The target was a bacterial dTTP/UTP pyrophosphatase, an enzyme that cleaves pyrophosphate from those two nucleotides, and the binder was a nanobody of 120 residues.

Target sequence: MNLDKTIILASNSPRRKELLTNLGIPFEVRLKEVDESYSPELVKAEVAEYLAAHKATAYQEDLQPNEVLITADTIVCLDDKVLNKPYDHAEATRMLTHLSGRSHEVYTGVCLMSTEKSLVFHDVTTVHFRELSRDEIDYYINNYKPFDKAGSYGAQDWLGMVGIERIEGSYFNVMGLPVHRLYEELLSF

Starting nanobody: QVQLQESGGGLVQAGGSLRLSCAASGSGIRRYIIGWYRQAPGKEREQVAGIYLGVLTAYADSVKGRFTISRDNDTVYLQMNSLKPEDTAVYYCAAIKSRLLPIGQEYDYWGQGTQVTVSS

Predicted complex (target, then binder):
Amino acid sequence: MNLDKTIILASNSPRRKELLTNLGIPFEVRLKEVDESYSPELVKAEVAEYLAAHKATAYQEDLQPNEVLITADTIVCLDDKVLNKPYDHAEATRMLTHLSGRSHEVYTGVCLMSTEKSLVFHDVTTVHFRELSRDEIDYYINNYKPFDKAGSYGAQDWLGMVGIERIEGSYFNVMGLPVHRLYEELLSF
Amino acid sequence: QVQLQESGGGLVQAGGSLRLSCAASGSGIRRYIIGWYRQAPGKEREQVAGIYLGVLTAYADSVKGRFTISRDNDTVYLQMNSLKPEDTAVYYCAAIKSRLLPIGQEYDYWGQGTQVTVSS
Repeated sequence: MNLDKTIILASNSPRRKELLTNLGIPFEVRLKEVDESYSPELVKAEVAEYLAAHKATAYQEDLQPNEVLITADTIVCLDDKVLNKPYDHAEATRMLTHLSGRSHEVYTGVCLMSTEKSLVFHDVTTVHFRELSRDEIDYYINNYKPFDKAGSYGAQDWLGMVGIERIEGSYFNVMGLPVHRLYEELLSF
Repeated sequence: QVQLQESGGGLVQAGGSLRLSCAASGSGIRRYIIGWYRQAPGKEREQVAGIYLGVLTAYADSVKGRFTISRDNDTVYLQMNSLKPEDTAVYYCAAIKSRLLPIGQEYDYWGQGTQVTVSS
């Protein structure tokens, strides 16, 4: 990686920090509070890209000439609906019941920003769940408490291990960063 | 197919203001960067400003602080303040599917242009 640039990760996600560390990219973490609302007209990839870009604008005035900012936002889509983090056990149960036996899409939007330019992209991964029993859904929610996760699950934990039949696309995109694209784009940014 | 229609040009005295509008329509239009370019007589076209998703913006150095690009639904605006005779040009709205700002020279679609004339 080019040593004349300072990489700033604008995320507190342990998974995103781990992914970037494993790429061998030195980085600093910088965090700001950002409104995460978006226009209801946006769909799928548009939502992920918008949210990543919107986060990036909060840092724009603080960037130094040698800095490259990375923001990201990951969403889970079933059909045309974005599945947010569930408020409680009942909502998590409904979400997992709807995902059961079906395919859904995970979008991660990424924004790279410097004082000179910005770039926005996304990746999409299709995740296929087998049929999940009510007992399996209850067990997962009670023991893993996936209330901090979009779509009420994490691909890297128990439900991903026992419930996911097939993934089409990058697994790392589902974890929170499309690292193959990110690496490529950072090299040319 | 993307369609772009500019409006709002005209004659204004130096120091004045104008607001240009670009009505943009077509399949997937939100996924395009919408930008403004200008071309003075005998000069090359130059980038003025670009906007993506209503949130990411870029400006030419010659207009920073004076011009503001914004989006409201499918309409992109260019607010031009503190106008100078040098700003006299035909202003074009353009759409490009690139996700890089500032935008390059390659465009997928152009409007027909609107004349801005700034008198001294």

The site on the target combined a helix carrying Glu46, Glu49, Tyr50, Ala53 and Thr57 with a strand running from Lys117 to Phe121. Nearby target residues included Glu41, Cys111 and Arg181. The nanobody faced this surface with its three binding loops, CDR1, CDR2 and CDR3. Residues are numbered sequentially along each chain, not by an antibody scheme.

A script made each candidate by mutating the template, meaning the best design so far. All structures and outcomes were computed, by comparing how predicted interfaces scored, and none was measured.

The first candidate changed Arg99 to Gly in the nanobody's CDR3, and it scored above the starting design. Arginine had formed a salt bridge with the target's Glu49 and rested against Val120. Glycine gave up both contacts but kept the backbone-to-backbone hydrogen bond with Val120, which suggested that the long, positive side chain had cost more than it contributed. This candidate became the template.

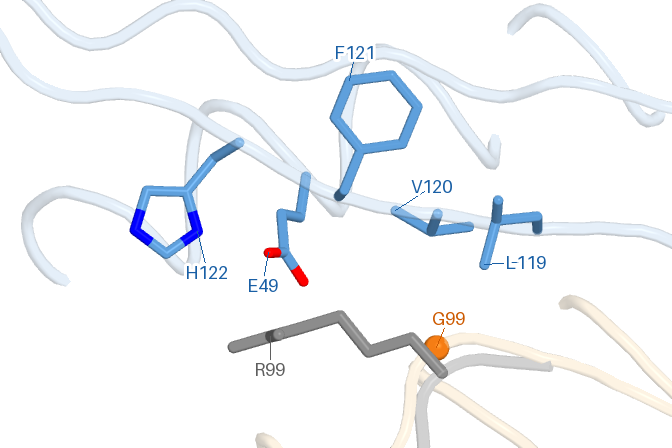
Arg99 to Gly, with the old side chain in gray, the new residue in orange, and target residues including Glu49 and Val120 in blue. Throughout, dashed lines are the polar contacts of just the one model drawn; the text goes by what most predictions agree on, which may be fewer bonds.

Arg30 to Val in CDR1, together with Gly99 to Ile, was predicted to be harmful. Valine still touched the target's Glu46, but the salt bridge to it was gone, as was a hydrogen bond to the backbone of Glu41. Isoleucine kept the backbone bond to Val120 and added contact with the target's Leu119. The lost charge pair was a plausible cause, though neither mutation was tested alone. Both were discarded.

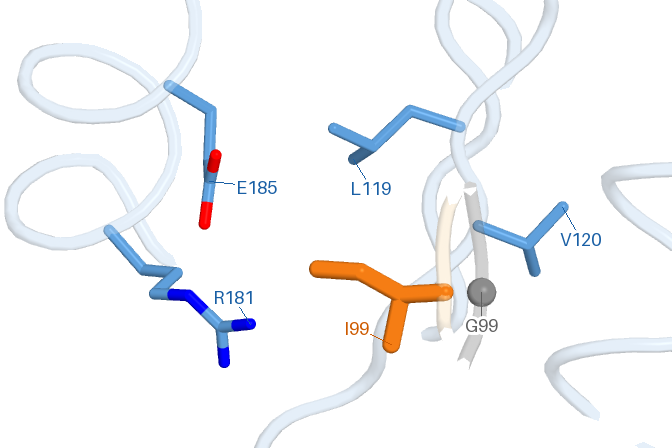
Gly99 to Ile, near the target's Leu119, Val120, Arg181 and Glu185.

A candidate pairing Leu56 to Tyr in CDR2 with Leu100 to Tyr in CDR3 scored far below the template. The leucines had lain against the target's Ala53 and Leu119, respectively, and with tyrosines in their place the nanobody could not be positioned reliably. One or both rings may have been too bulky for these nonpolar contacts, and the leucines stayed.

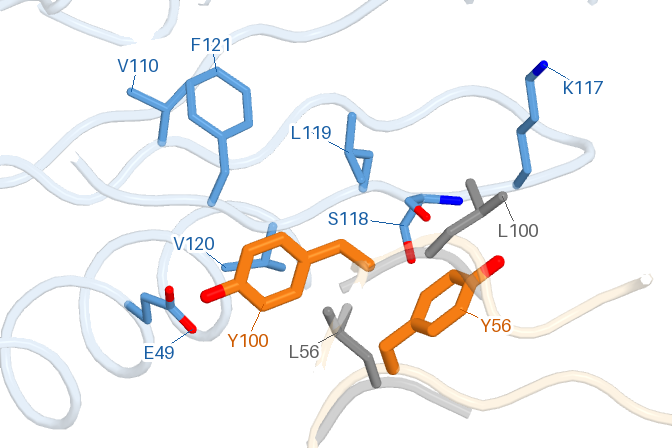
Leu56 to Tyr and Leu100 to Tyr, laid onto the template's pose, with target residues including Glu49 and Lys117 to Phe121.

Changing Arg31 to Lys in CDR1 was predicted to be very harmful. The arginine had leaned on the target's Glu46 and made a salt bridge with Glu49, whereas the lysine version gave no trustworthy model of the complex. Both side chains are positive, so charge alone seemed insufficient. Arginine's longer reach and its flat, hydrogen-bonding guanidinium group may have mattered, and it was retained.

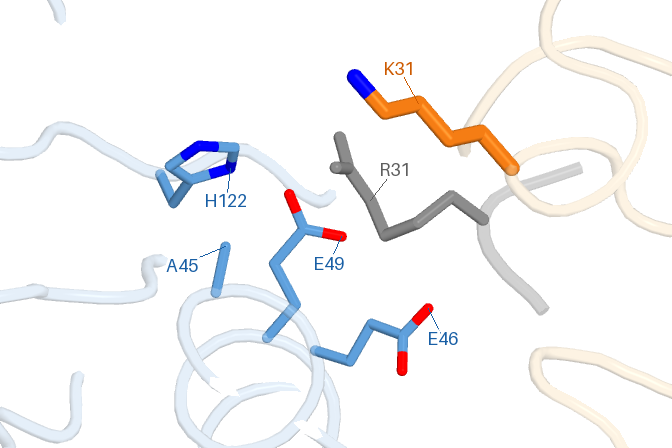
Arg31 to Lys, beside the target's Ala45, Glu46, Glu49 and His122.

Next came Tyr52 to Leu in CDR2, which was predicted to be helpful. Tyrosine had hydrogen-bonded to the target's Glu49 and touched Val120, and leucine kept only the Val120 contact. A smaller, purely nonpolar side chain perhaps fitted that valine well enough to outweigh the lost bond. Leu52 joined Gly99 in the template.

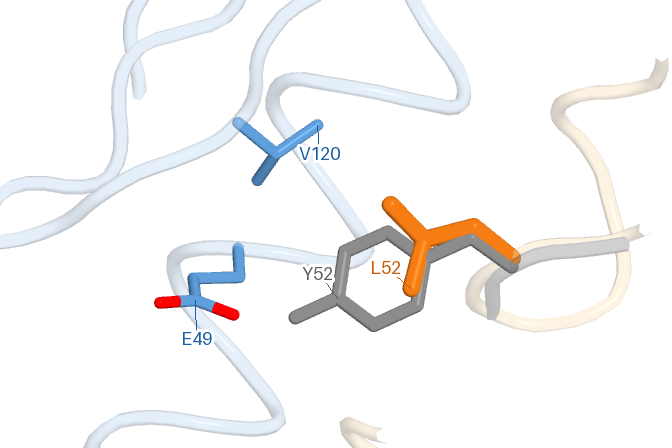
Tyr52 to Leu, with the target's Glu49 and Val120.

With Arg31 to Gly and Leu52 to Gly together, the nanobody scored far below the new template. The mutations removed the side chains that met the target's Glu46, Glu49 and Val120, and no dependable binding arrangement emerged. Glycine may also have loosened the two loops. The blame could not be divided, and neither mutation was kept.

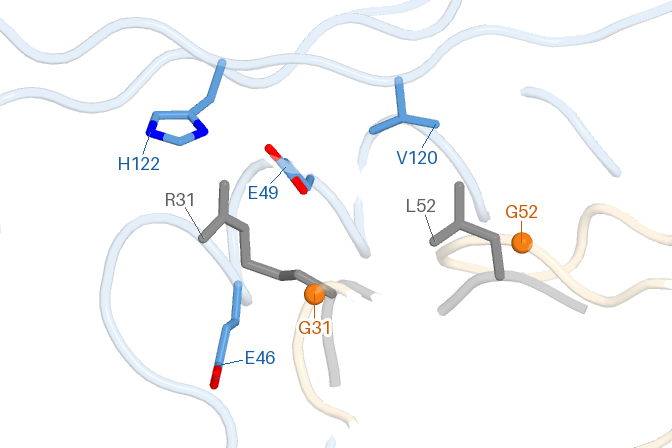
Arg31 to Gly and Leu52 to Gly, overlaid on the template's pose, with the target's Glu46, Glu49, Val120 and His122.

Gly28 to Asn in CDR1 was predicted to be harmless, leaving the score about level. Neither residue made steady contact with the target. Elsewhere, the nanobody's Arg30 and Arg31 stopped packing against Glu46, and Arg31 lost its salt bridge with Glu49. The contacts did not explain why these losses cost so little, a caution against crediting Arg31's importance to that bridge alone. The template kept Gly28.

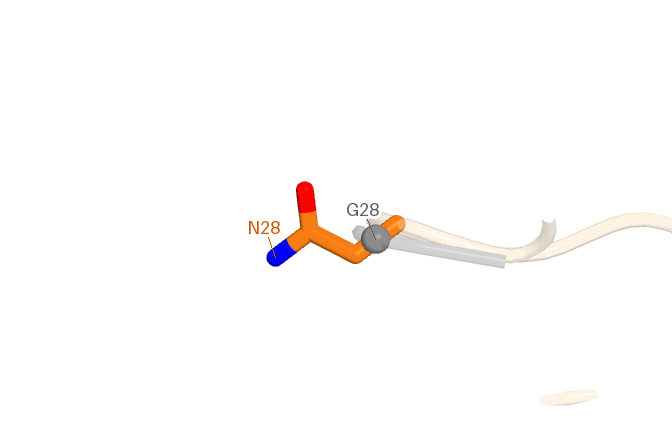
Gly28 to Asn, with no target residue close enough to be drawn.

The candidate carrying Val55 to Lys in CDR2 scored far below the template. Valine had nestled against Tyr50, Ala53 and Thr57 on the target's helix, and with lysine the nanobody's placement became uncertain. That uncharged patch probably offered little room for a long side chain and no partner for its charge. Val55 remained.

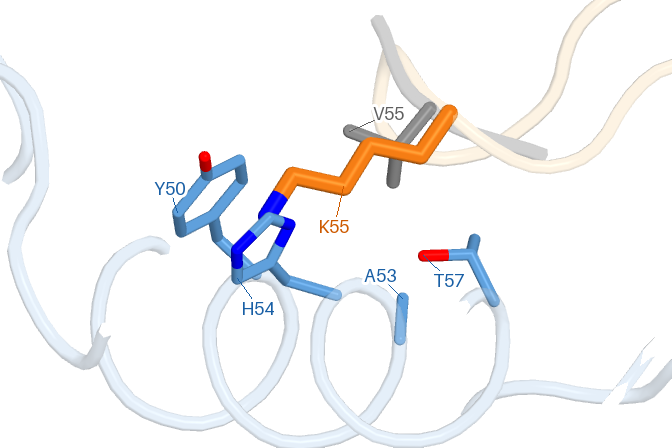
Val55 to Lys, placed on the template's pose, against the target's Tyr50, Ala53, His54 and Thr57.

In CDR3, Leu101 to Gln was predicted to be very harmful and was not adopted. Leucine's only steady contact had been a backbone hydrogen bond with the target's Ser118, which glutamine could in principle also make, yet the complex could no longer be modelled with confidence. The contacts left this unexplained, although a nonpolar side chain might have helped shape the loop.

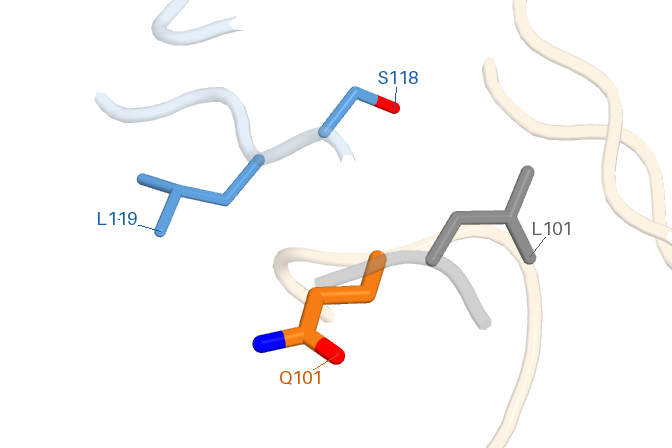
Leu101 to Gln, next to the target's Ser118 and Leu119.

Combining Gly99 to Phe with Leu101 to Tyr gave a candidate that scored far below the template. Both positions kept their backbone bonds to the target, at Val120 and Ser118. The losses appeared in the other loops, where the nanobody's Arg31 no longer rested on Glu46 and its Leu52 came away from Val120. One or both aromatic rings may have nudged the nanobody out of position. The template was unchanged.

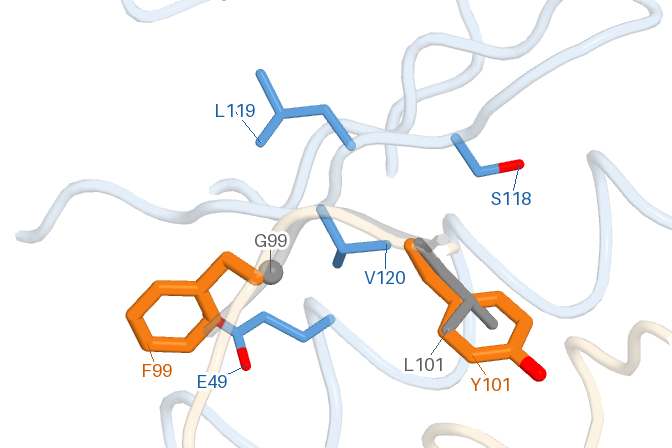
Gly99 to Phe and Leu101 to Tyr, with the target's Glu49, Ser118, Leu119 and Val120.

Leu52 to Ile was predicted to be very harmful. Leucine had sat against the target's Val120, while its isomer left the nanobody without a reliable position. Isoleucine branches right beside the backbone, whereas leucine and tyrosine branch one carbon farther out, so shape seemed to matter here beyond hydrophobicity. Leu52 was kept.

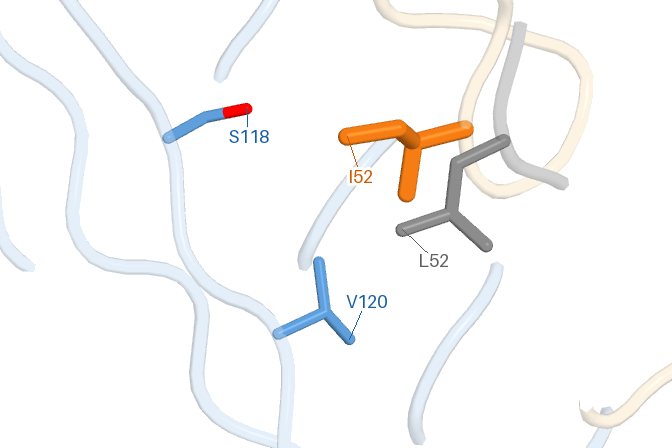
Leu52 to Ile, superimposed on the template's pose, near the target's Ser118 and Val120.

At the neighbouring position, Leu53 to Glu scored far below the template and was dropped. Leucine had spanned the target's helix and strand, touching Glu49, Tyr50 and Val120. Glutamate traded Tyr50 for Ala53 and put its negative charge close to that of Glu49, while the nanobody's Arg30 and Arg31 lost their packing against Glu46. Repulsion between the two carboxylates was the likeliest explanation.

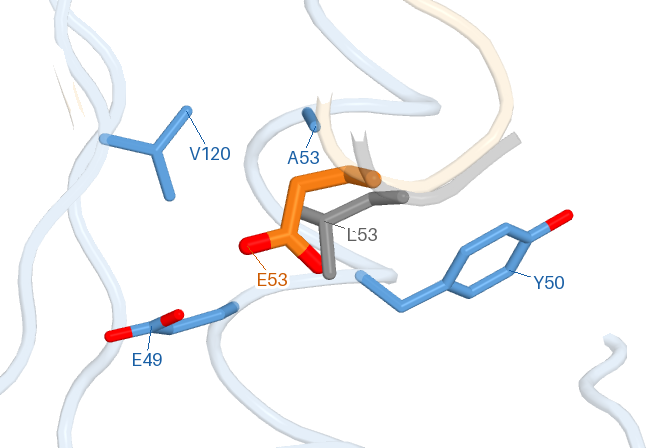
Leu53 to Glu, among the target's Glu49, Tyr50, Ala53 and Val120.

Two CDR3 mutations, Gly99 to Asp and Pro102 to Arg, were together predicted to be helpful. Aspartate preserved the backbone bond to the target's Val120, packed against that residue and formed a salt bridge with Arg181. Arg102 touched the target's Lys117, as proline had. The nanobody's Leu56 gained contact with Cys111 and its Leu100 with Lys117, although Arg30 and Arg31 no longer packed against Glu46.

The new salt bridge was an attractive explanation, and the positive charge of the target's Arg181 might also explain why removing Arg99 had helped. Still, neither mutation was isolated, so the credit belonged to the pair. Both entered the template.

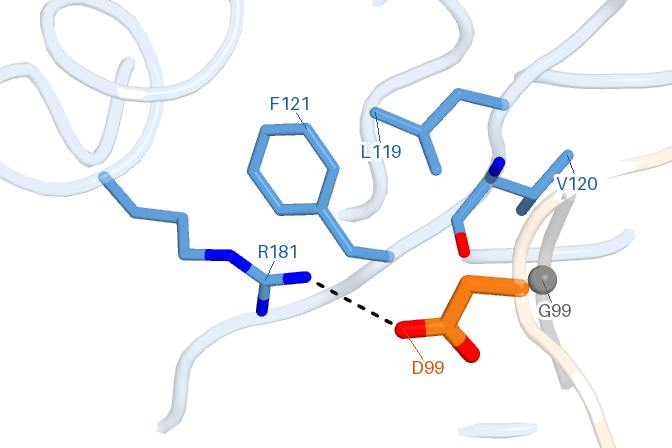
Gly99 to Asp, with the target's Leu119, Val120, Phe121 and Arg181.

On that template, Leu101 to Ile was predicted to be harmless. Isoleucine held the backbone bond to the target's Ser118 and also packed against it. The target's Val120 gained contact with the nanobody's Leu56 and lost its packing with Asp99, changes that may have cancelled out. The result fitted a preference for an aliphatic side chain at position 101, but it brought no clear gain, so leucine stayed.

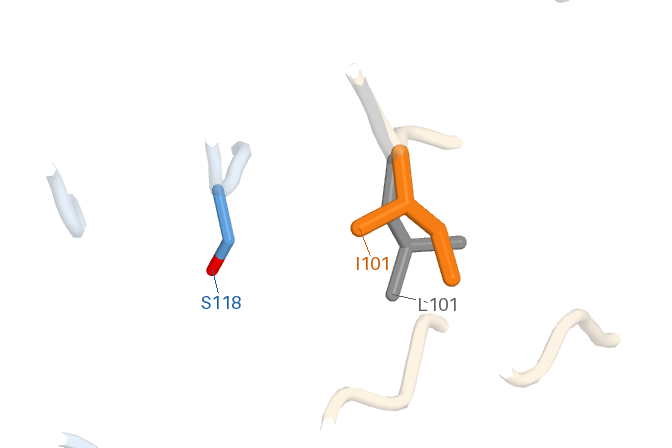
Leu101 to Ile, beside the target's Ser118.

Ile34 to Leu in CDR1 scored about the same as the template and was not carried forward. Neither side chain touched the target consistently, so this mild exchange probably left the interface alone.

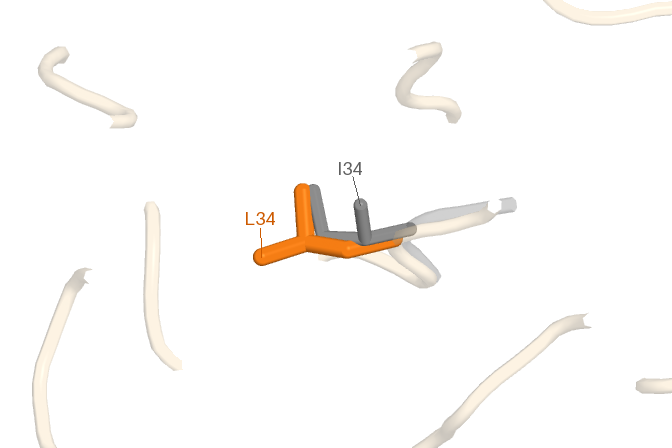
Ile34 to Leu, with no target residue near enough to appear.

The best design overall was therefore the candidate that introduced Asp99 and Arg102. It differed from the start by Tyr52 to Leu, Arg99 to Asp (by way of glycine) and Pro102 to Arg. It scored far above the starting nanobody, and its interface was predicted with confidence.

Final nanobody: QVQLQESGGGLVQAGGSLRLSCAASGSGIRRYIIGWYRQAPGKEREQVAGILLGVLTAYADSVKGRFTISRDNDTVYLQMNSLKPEDTAVYYCAAIKSDLLRIGQEYDYWGQGTQVTVSS

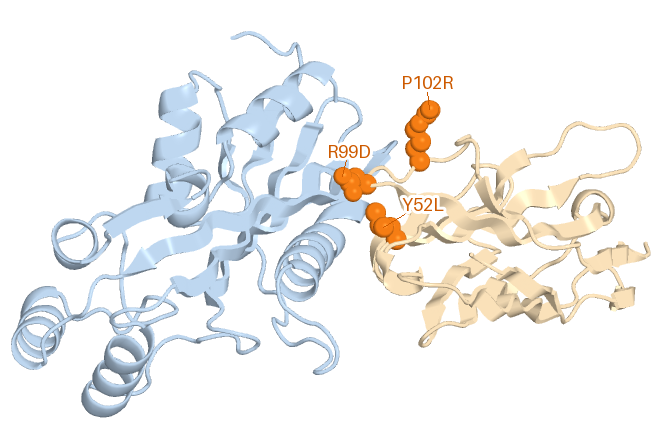
The whole final complex, with the target in pale blue, the nanobody in pale orange and the side chains that differ from the start as orange spheres.

Taken together, the predictions favored a binder that met the acidic part of the target's helix with arginines in CDR1. In the final model, Arg30 paired with Glu46 and Arg31 with Glu49, and lysine had been no substitute at position 31. In CDR2 they favored modest nonpolar side chains: Leu52 and Leu53 against the target's Val120, Val55 against Tyr50, Ala53 and Thr57, and Leu56 against Ala53, Cys111 and Ser118.

In CDR3, the favored arrangement had the backbone at positions 99 and 101 hydrogen-bonded to the target's strand, with Leu100 lying against Lys117 and Leu119. Position 101 accepted leucine or isoleucine. Position 99 did best with a small residue, especially aspartate facing the target's Arg181 when accompanied by Arg102.

The predictions argued against isoleucine at 52, a negative charge at 53, lysine at 55 and glutamine at 101. Valine at 30, glycine at 31 and 52, isoleucine at 99, and aromatic rings at 56 and 99 to 101 also looked best avoided, though those were only ever tried as paired mutations.